# Designing a minibinder against a molybdenum ABC transporter substrate-binding protein

Target, from Phytoactinopolyspora: MTRMTRFTALAAAVAIALPLASCGGDADYCDTVQDVMDEYQGFGVDDPADSDGINELASSIEDIADAAPDDIESDWRVTADALRTLADMDDPEVLDPETQQQFEEAQPSFDNISQHVMDECDIDLA

Starting binder: EEEEKLEKILELLEEMIEKLKEKGNKFFAIFFAAYIRKLAKEAGDDEEAEEIAREAYEYVYKMLNN

Predicted structure:
């Protein structure tokens, strides 16, 4: 009688009960804010003023908005939209009344974000 | 028309450099500096506009590299 060799596939069935919820604990939002802040620490100073650098920042801010609580999400999206408008415009369009109005209306969102991040995350963005 | 345009640009530049220097945040400092750069480009070779753009660049550089 011979040895029997049985190869039984082990299904390591651990899974993946992926929670549907990446619903935004404040810690997840705060980590995202910190990650974006770290990304811009010491890099990209020359690049943020060109269109590619501005669009990269807008994408990072959209990532923050995706993680953000409902009460601040719109302020992050207003900010990203202003950045994308700035990146996509031709230079003379910077003086269009609609452009200036959008940028003026975005400025309260900058303030709301700074206050909210300090209050929720104890992160000083200044 | 060109004088009115330049006057409007310089007024906006003064506002934006002031906003940049207020208690803002690092993410929006890049927005103000980029906006200032575009305004200064639209002003052409105006010395005052170029000075404001240079000042804004230096301020953002210090802020991001603190």
């Amino acid at each position: 009688m011979t040895r029997m060799t049985r190869f039984t596939a082990l299904a390591a069935a651990v899974a993946i009960a992926l929670p549907l919820a990446s619903c935004g604990g404040d810690a997840d939002y705060c980590d995202t804010v910190q990650d974006v802040m770290d990304e811009y620490q010491g890099f990209g100073v020359d690049d943020p003023a060109d269109s590619d650098g501005i669009n990269e920042l807008a994408s990072s801010i959209e990532d923050i908005a995706d993680a953000a609580p409902d009460d601040i999400e719109s302020d992050w999206r207003v900010t990203a939209d202003a950045l994308r408008t700035l990146a996509d415009m031709d230079d003379p369009e910077v003086l269009d009344p609609e452009t200036q109005q959008q940028f003026e209306e975005a400025q309260p969102s900058f303030d709301n974000i700074s206050q909210h991040v300090m209050d929720e995350c104890d992160i000083d963005l200044a | 028309e060109e004088e009115e345009k330049l006057e409007k640009i310089l007024e906006l530049l003064e506002e934006m450099i002031e906003k940049l220097k207020e208690k803002g945040n690092k993410f929006f400092a890049i927005f103000f500096a980029a906006y200032i750069r575009k305004l200064a480009k639209e002003a052409g070779d105006d010395e005052e506009a170029e000075e404001i753009a240079r000042e804004a660049y230096e301020y953002v550089y210090k802020m991001l590299n603190n």

The structures here are computed, and each effect comes from comparing predicted interfaces rather than from measurement.

## The start of helix 2 and its neighbors

The first design combines K19E, N25Q, F27W and F28Y, and predicted binding is much weaker than for the starting binder, our initial reference. Originally, Phe27 lies against target Val36, Met37, Trp76 and Leu125, and Phe28 against target Thr79, Phe110 and Ile113. Larger side chains may crowd these nonpolar surfaces, but the variant has no reliable placement to inspect.

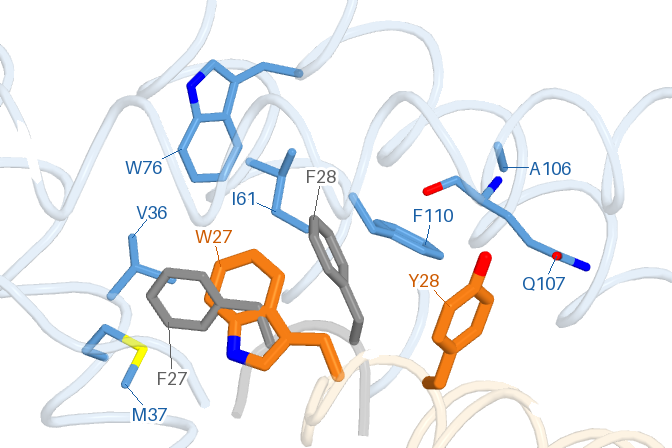
F27W and F28Y near target Met37, Trp76 and Phe110, with old side chains gray, new ones orange and target residues blue. In every panel, a dashed line is a polar contact in that particular model; the text counts only contacts that most of the models share.

F27W with E42M is predicted to diminish binding. Trp27 reaches target Leu57 and Ile61 but leaves Leu125, while neighboring Phe28 loses target Thr79 and Ile113, suggesting that the bigger ring disturbs local packing. Met42, which trades target Pro92 for Asp91 and Val94, could also contribute.

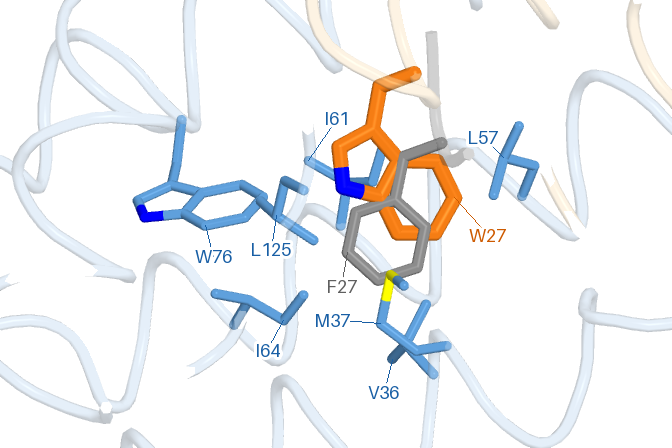
F27W beside target Met37, Leu57, Ile61 and Trp76.

## The middle of helix 2

Together, N25S, F31I, L64T and N66D are expected to hurt greatly. The reference's Phe31 fills a hydrophobic pocket formed by target Ala82, Leu83, Leu86, Phe103 and Phe110. Isoleucine may fill it poorly, although the variant's position is too uncertain to check.

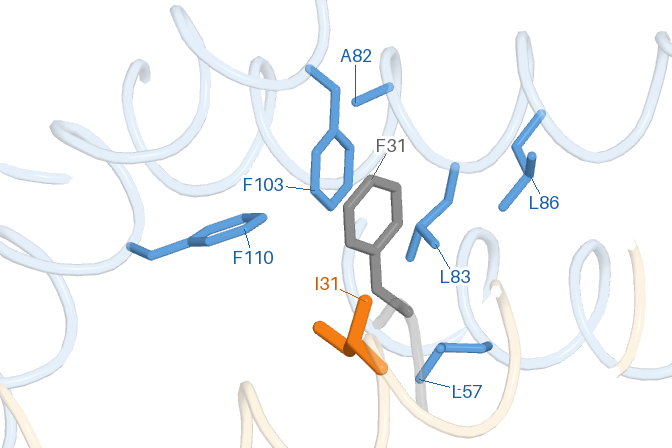
F31I among target Leu83, Leu86, Phe103 and Phe110.

For K23M, F27I, I30T and L64F, the predicted effect is strongly negative, and no dependable complex emerges. Ile30 normally rests on target Tyr40 and Leu57, where threonine's hydroxyl could be costly to bury. That is only one possible cause among four substitutions.

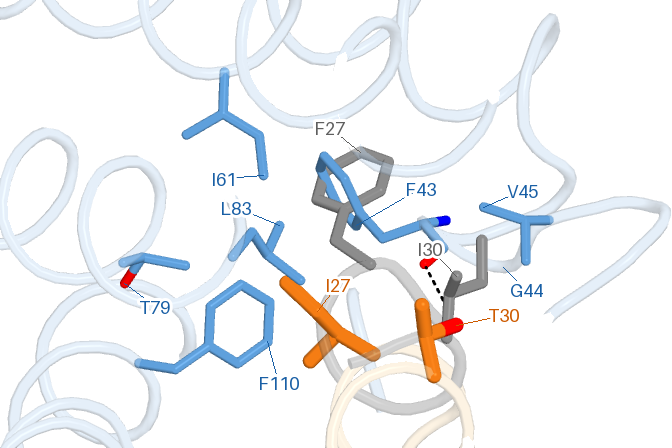
F27I and I30T with target Phe43, Ile61, Leu83 and Phe110.

Pairing A34L with R37E is predicted to diminish binding sharply. Ala34 sits against target Ala49, Ile54 and Leu86, perhaps leaving little room for leucine. Arg37 touches target Ala49 in an acidic loop that might repel glutamate. Without a trustworthy pose, both ideas remain tentative.

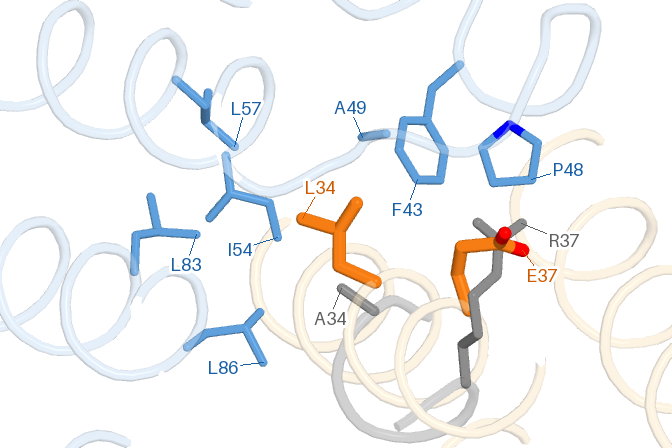
A34L and R37E near target Ala49, Ile54 and Leu86.

With K26M and K38G, predicted binding is far weaker, and the binder cannot be placed reliably. Lys26 hydrogen-bonds to the backbone of the target's last residues. Lys38 lays its hydrocarbon stem on target Leu86, Met89 and Val94 and forms a salt bridge with Asp91. Glycine can do neither of Lys38's jobs and tends to destabilize helices.

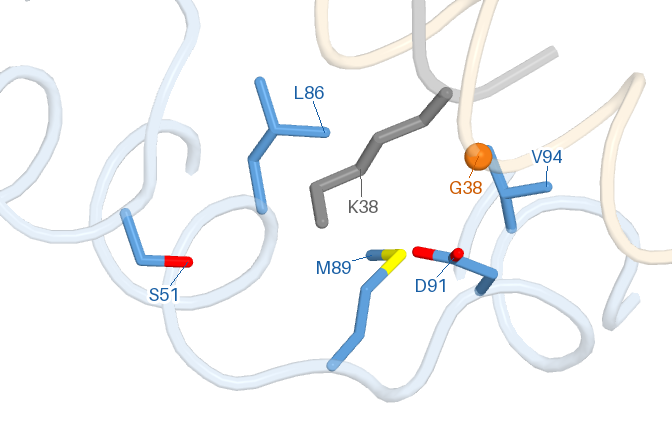
K38G laid onto the earlier design's pose, near target Leu86, Met89, Asp91 and Val94.

F31M plus Y35Q is expected to hurt considerably. In the reference, both rings touch target Leu86 and Phe103, and Tyr35 also covers Val94. Flexible or polar replacements probably cover this hydrophobic surface less well, though the resulting arrangement is uncertain.

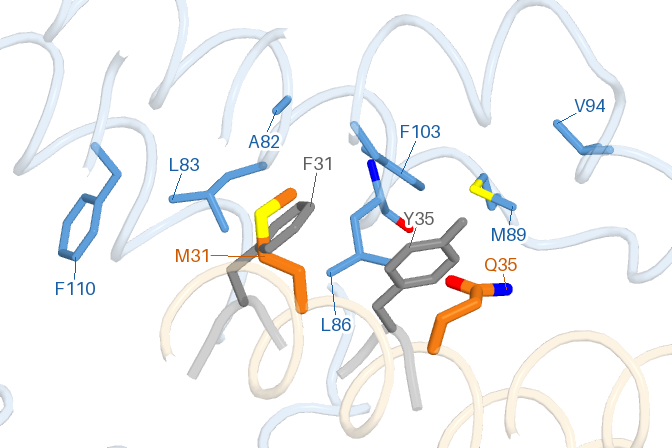
F31M and Y35Q facing target Leu86, Val94, Phe103 and Phe110.

## The edges of the hydrophobic surface

F28Q and E42A are predicted to boost binding, and this design becomes the reference. Gln28 keeps only target Phe110 from the old ring's partners. Ala42 moves from target Pro92 and Leu95 to Asp91 and Val94, and Lys38 loses its salt bridge. Removing a negative charge near target Asp91 may be useful, but either substitution could account for the gain.

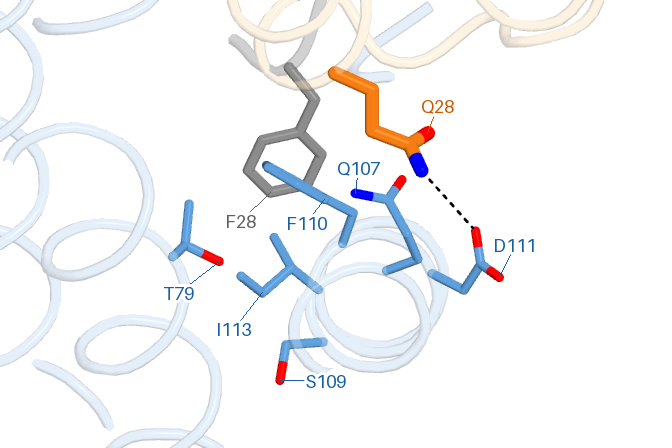
F28Q beside target Gln107, Phe110 and Asp111.

For E1S with E51R, the predicted effect is positive, so both are kept. Neither position touches the target consistently, before or after, and contacts do not explain the result. A less negative binder might simply suit this acidic target.

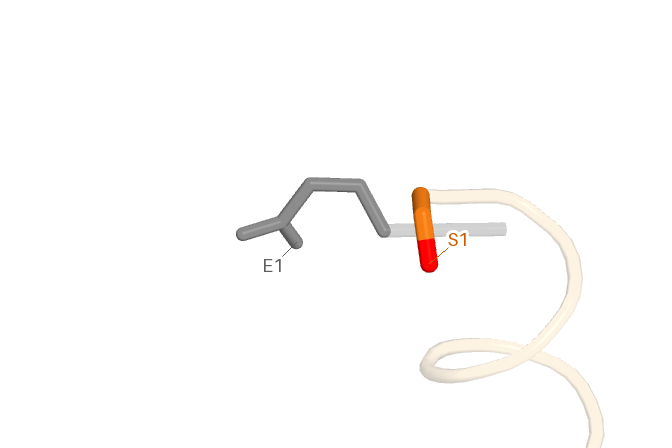
E1S, with no target residue close enough to draw.

Adding F27V, A33S, E50M and Y57L gives stronger predicted binding and a new reference. Val27 gives up most of phenylalanine's reach and settles against target Phe110 and Ile113. Ser33, previously an alanine at the fringe, hydrogen-bonds to target Tyr40. On helix 3, Met50 newly touches target Ala49, and binder Leu57 adds target Phe43 and Val45 to its contact with Pro48. The benefit may be spread across these sites.

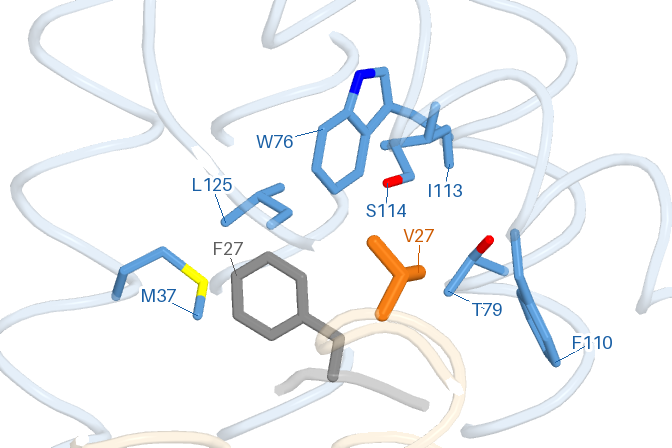
F27V among target Trp76, Phe110, Ile113 and Leu125.

## Helix 1 and the following loop

K8E, K19R, G24P and I30L are expected to help, and all four are carried forward. On helix 1, Glu8 turns a glancing contact into packing on target Leu95 and a hydrogen bond to Gln100. Arg19 forms a salt bridge with target Glu104 that lysine lacked, and unchanged Lys23 pairs with target Asp111. Pro24 meets target Ala126 and may stiffen the loop, while Leu30 keeps isoleucine's partners. The new polar contacts are a plausible source of the gain.

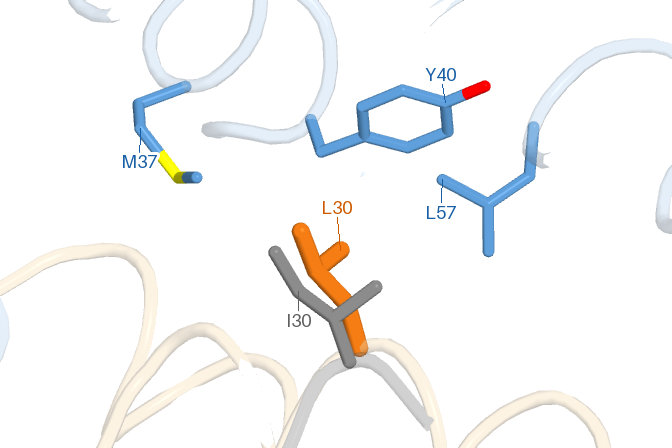
I30L against target Met37, Tyr40 and Leu57.

## Helix 2 and the target loop beside helix 3

Combining N25A, F31I, K38I and Y61E makes predicted binding much weaker. Ile31 loses target Ala82, Leu86 and Phe103, consistent with an underfilled pocket. Ala25 drops the hydrogen bond to the backbone of target Phe110, and Ile38 drops those to Leu86 and Met89. Glu61 only grazes the target loop that tyrosine covered.

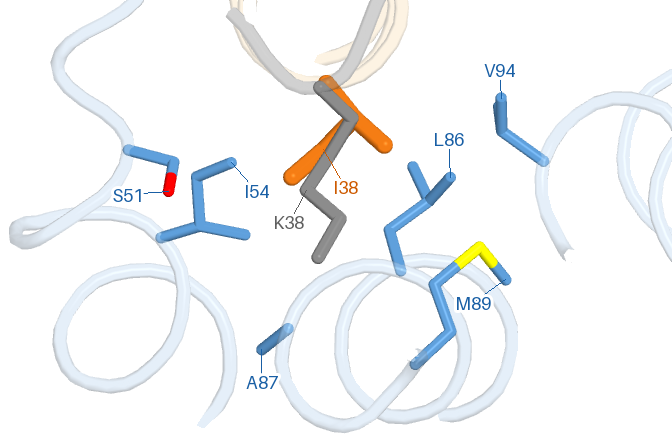
K38I near target Ile54, Leu86, Met89 and Val94.

The predicted effect of N25H, A34L, R37A and E58P is severely negative. The binder shifts as Leu34 adds target Pro48 and Leu86 to alanine's contact with Ile54, and Ala37 loses arginine's hydrogen bonds to the backbone of target Asp47 and Asp50. Crowding and lost anchoring are both plausible, and Pro58 may distort helix 3.

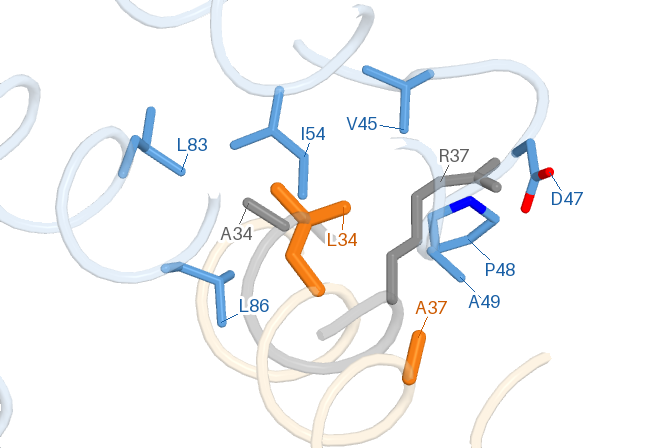
R37A and A34L near target Asp47, Pro48, Ile54 and Leu86.

L12I with Y61R leaves predicted binding about the same, so the reference stays. Ile12 touches target Gln100 as leucine did. Arg61 retains tyrosine's packing on target Phe43 and Val45 and hydrogen-bonds to the Phe43 backbone, suggesting that a long side chain can stand in for the ring.

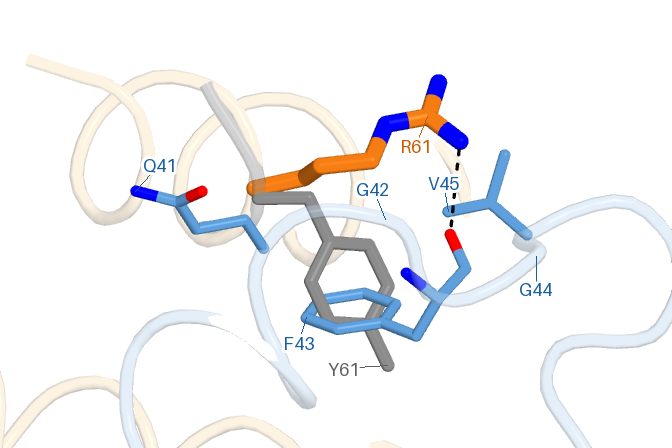
Y61R along target Phe43, Gly44 and Val45.

K23M, F31L, K38A and L57N together are predicted to diminish binding. Met23 forfeits the salt bridge to target Asp111, Leu31 no longer reaches target Leu86, and Ala38 is too short to replace lysine's packing and hydrogen bonds. Asn57 leaves target Val45 and Pro48, and its new hydrogen bond to the Gly44 backbone apparently cannot offset these losses.

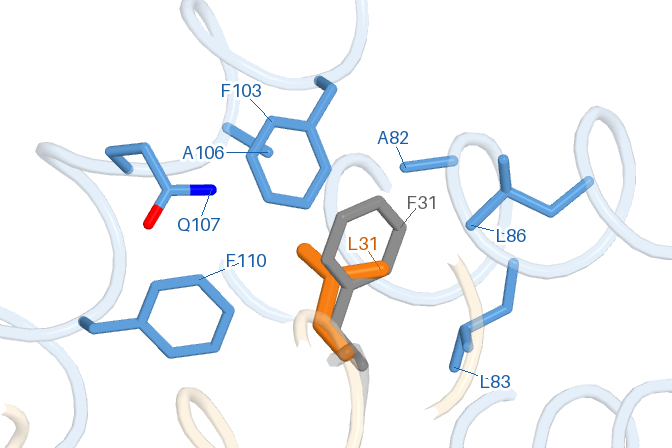
F31L among target Leu83, Leu86, Phe103 and Phe110.

K23Q, Q28F, E58W and Y61F are expected to hurt. Trp58 and Phe61 both lie on target Val45, but Gln23 loses the salt bridge to target Asp111, and Phe28 loses glutamine's hydrogen bond to target Gln107. Added aromatic packing seems a poor exchange for these polar contacts.

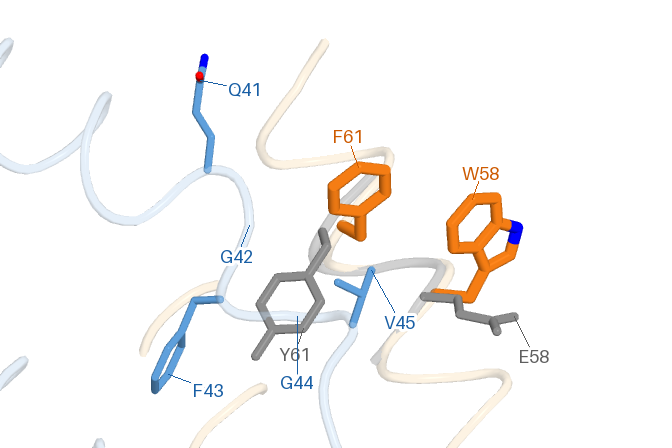
Y61F and E58W beside target Gln41, Gly42, Gly44 and Val45.

## The rim of the interface and beyond

Predicted binding is weaker with A42I and M50D. Ile42 keeps target Asp91 and adds Val94, whereas Asp50 loses methionine's contact with target Ala49. The new negative charge may be unwelcome near that acidic loop, though the two effects cannot be separated.

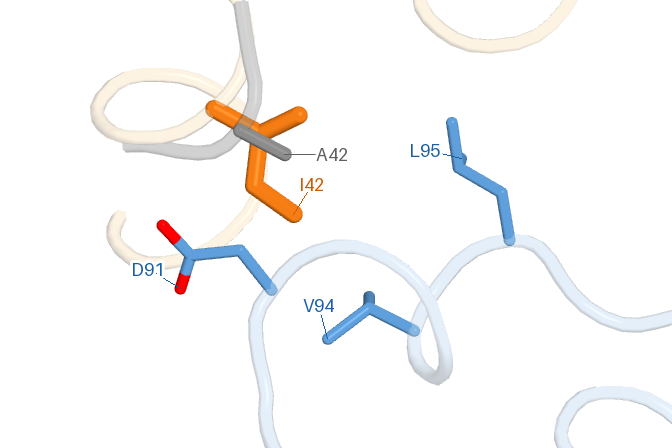
A42I near target Asp91, Val94 and Leu95.

E8V, N25T, K41A and L64V have essentially no predicted effect and are not kept. Helix 1 exchanges target Leu95 and Gln100 for Glu93, and Thr25 moves from target Phe110 to Ser114. Ala41 trades target Asp91 for Ala49, while Val64 rests on Gln41. These peripheral contacts appear adaptable, unless gains and losses cancel.

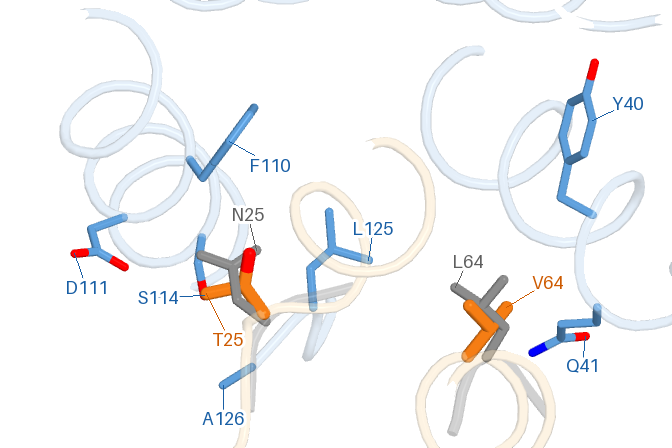
N25T and L64V with target Gln41, Phe110 and Ser114.

A43F with A56L is predicted to diminish binding greatly. Neither binder position has a lasting target contact, before or after. The added bulk may disturb the packing of the binder's own helices, an indirect explanation that fits Val27 losing target Ile113 and Tyr35 losing target Val94.

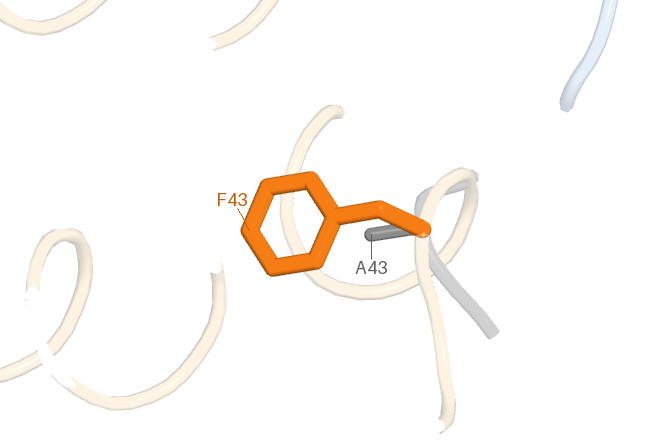
A43F, with no target residue near enough to show.

## The whole interface

The best design is the reference established by K8E, K19R, G24P and I30L, which also carries F28Q, E42A, E1S, E51R, F27V, A33S, E50M and Y57L. Its interface is modelled with confidence, and its predicted binding is far stronger than the starting binder's.

Final binder: SEEEKLEEILELLEEMIERLKEKPNKVQALFFSAYIRKLAKAAGDDEEAMRIAREALEYVYKMLNN

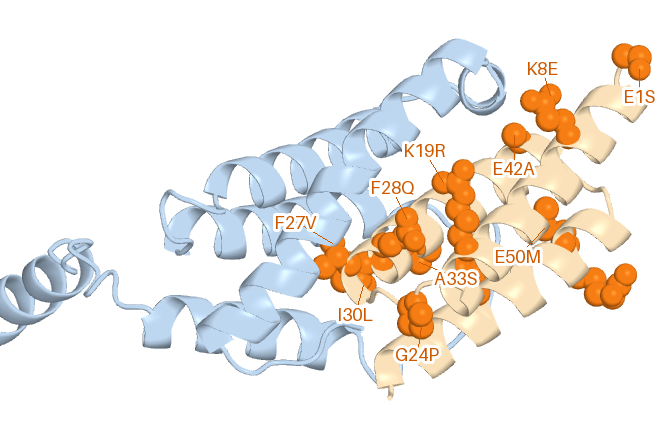
The final complex, with the target pale blue, the binder pale orange and side chains that differ from the start as orange spheres.

The predictions favor a hydrophobic center on helix 2, with Phe31 in the pocket around target Leu83, Leu86, Phe103 and Phe110, flanked by Leu30 and Tyr35. They favor a compact valine at binder position 27, alanine at 34 and a polar glutamine at 28.

Around this center, they favor long basic side chains: Arg19 and Lys23 opposite target Glu104 and Asp111, and Arg37 and Lys38 hydrogen-bonding to the target's backbone. On helix 3, nonpolar Met50 and Leu57 suit the target loop from Val45 to Ala49, and position 61 appears to accept tyrosine or arginine.

The predictions argue against replacing Phe31 or Lys38, enlarging residues 27 or 34, adding acids at 37 or 50, and putting bulk at 43 and 56 together. Because every design changes several residues at once, these preferences are inferences from combinations.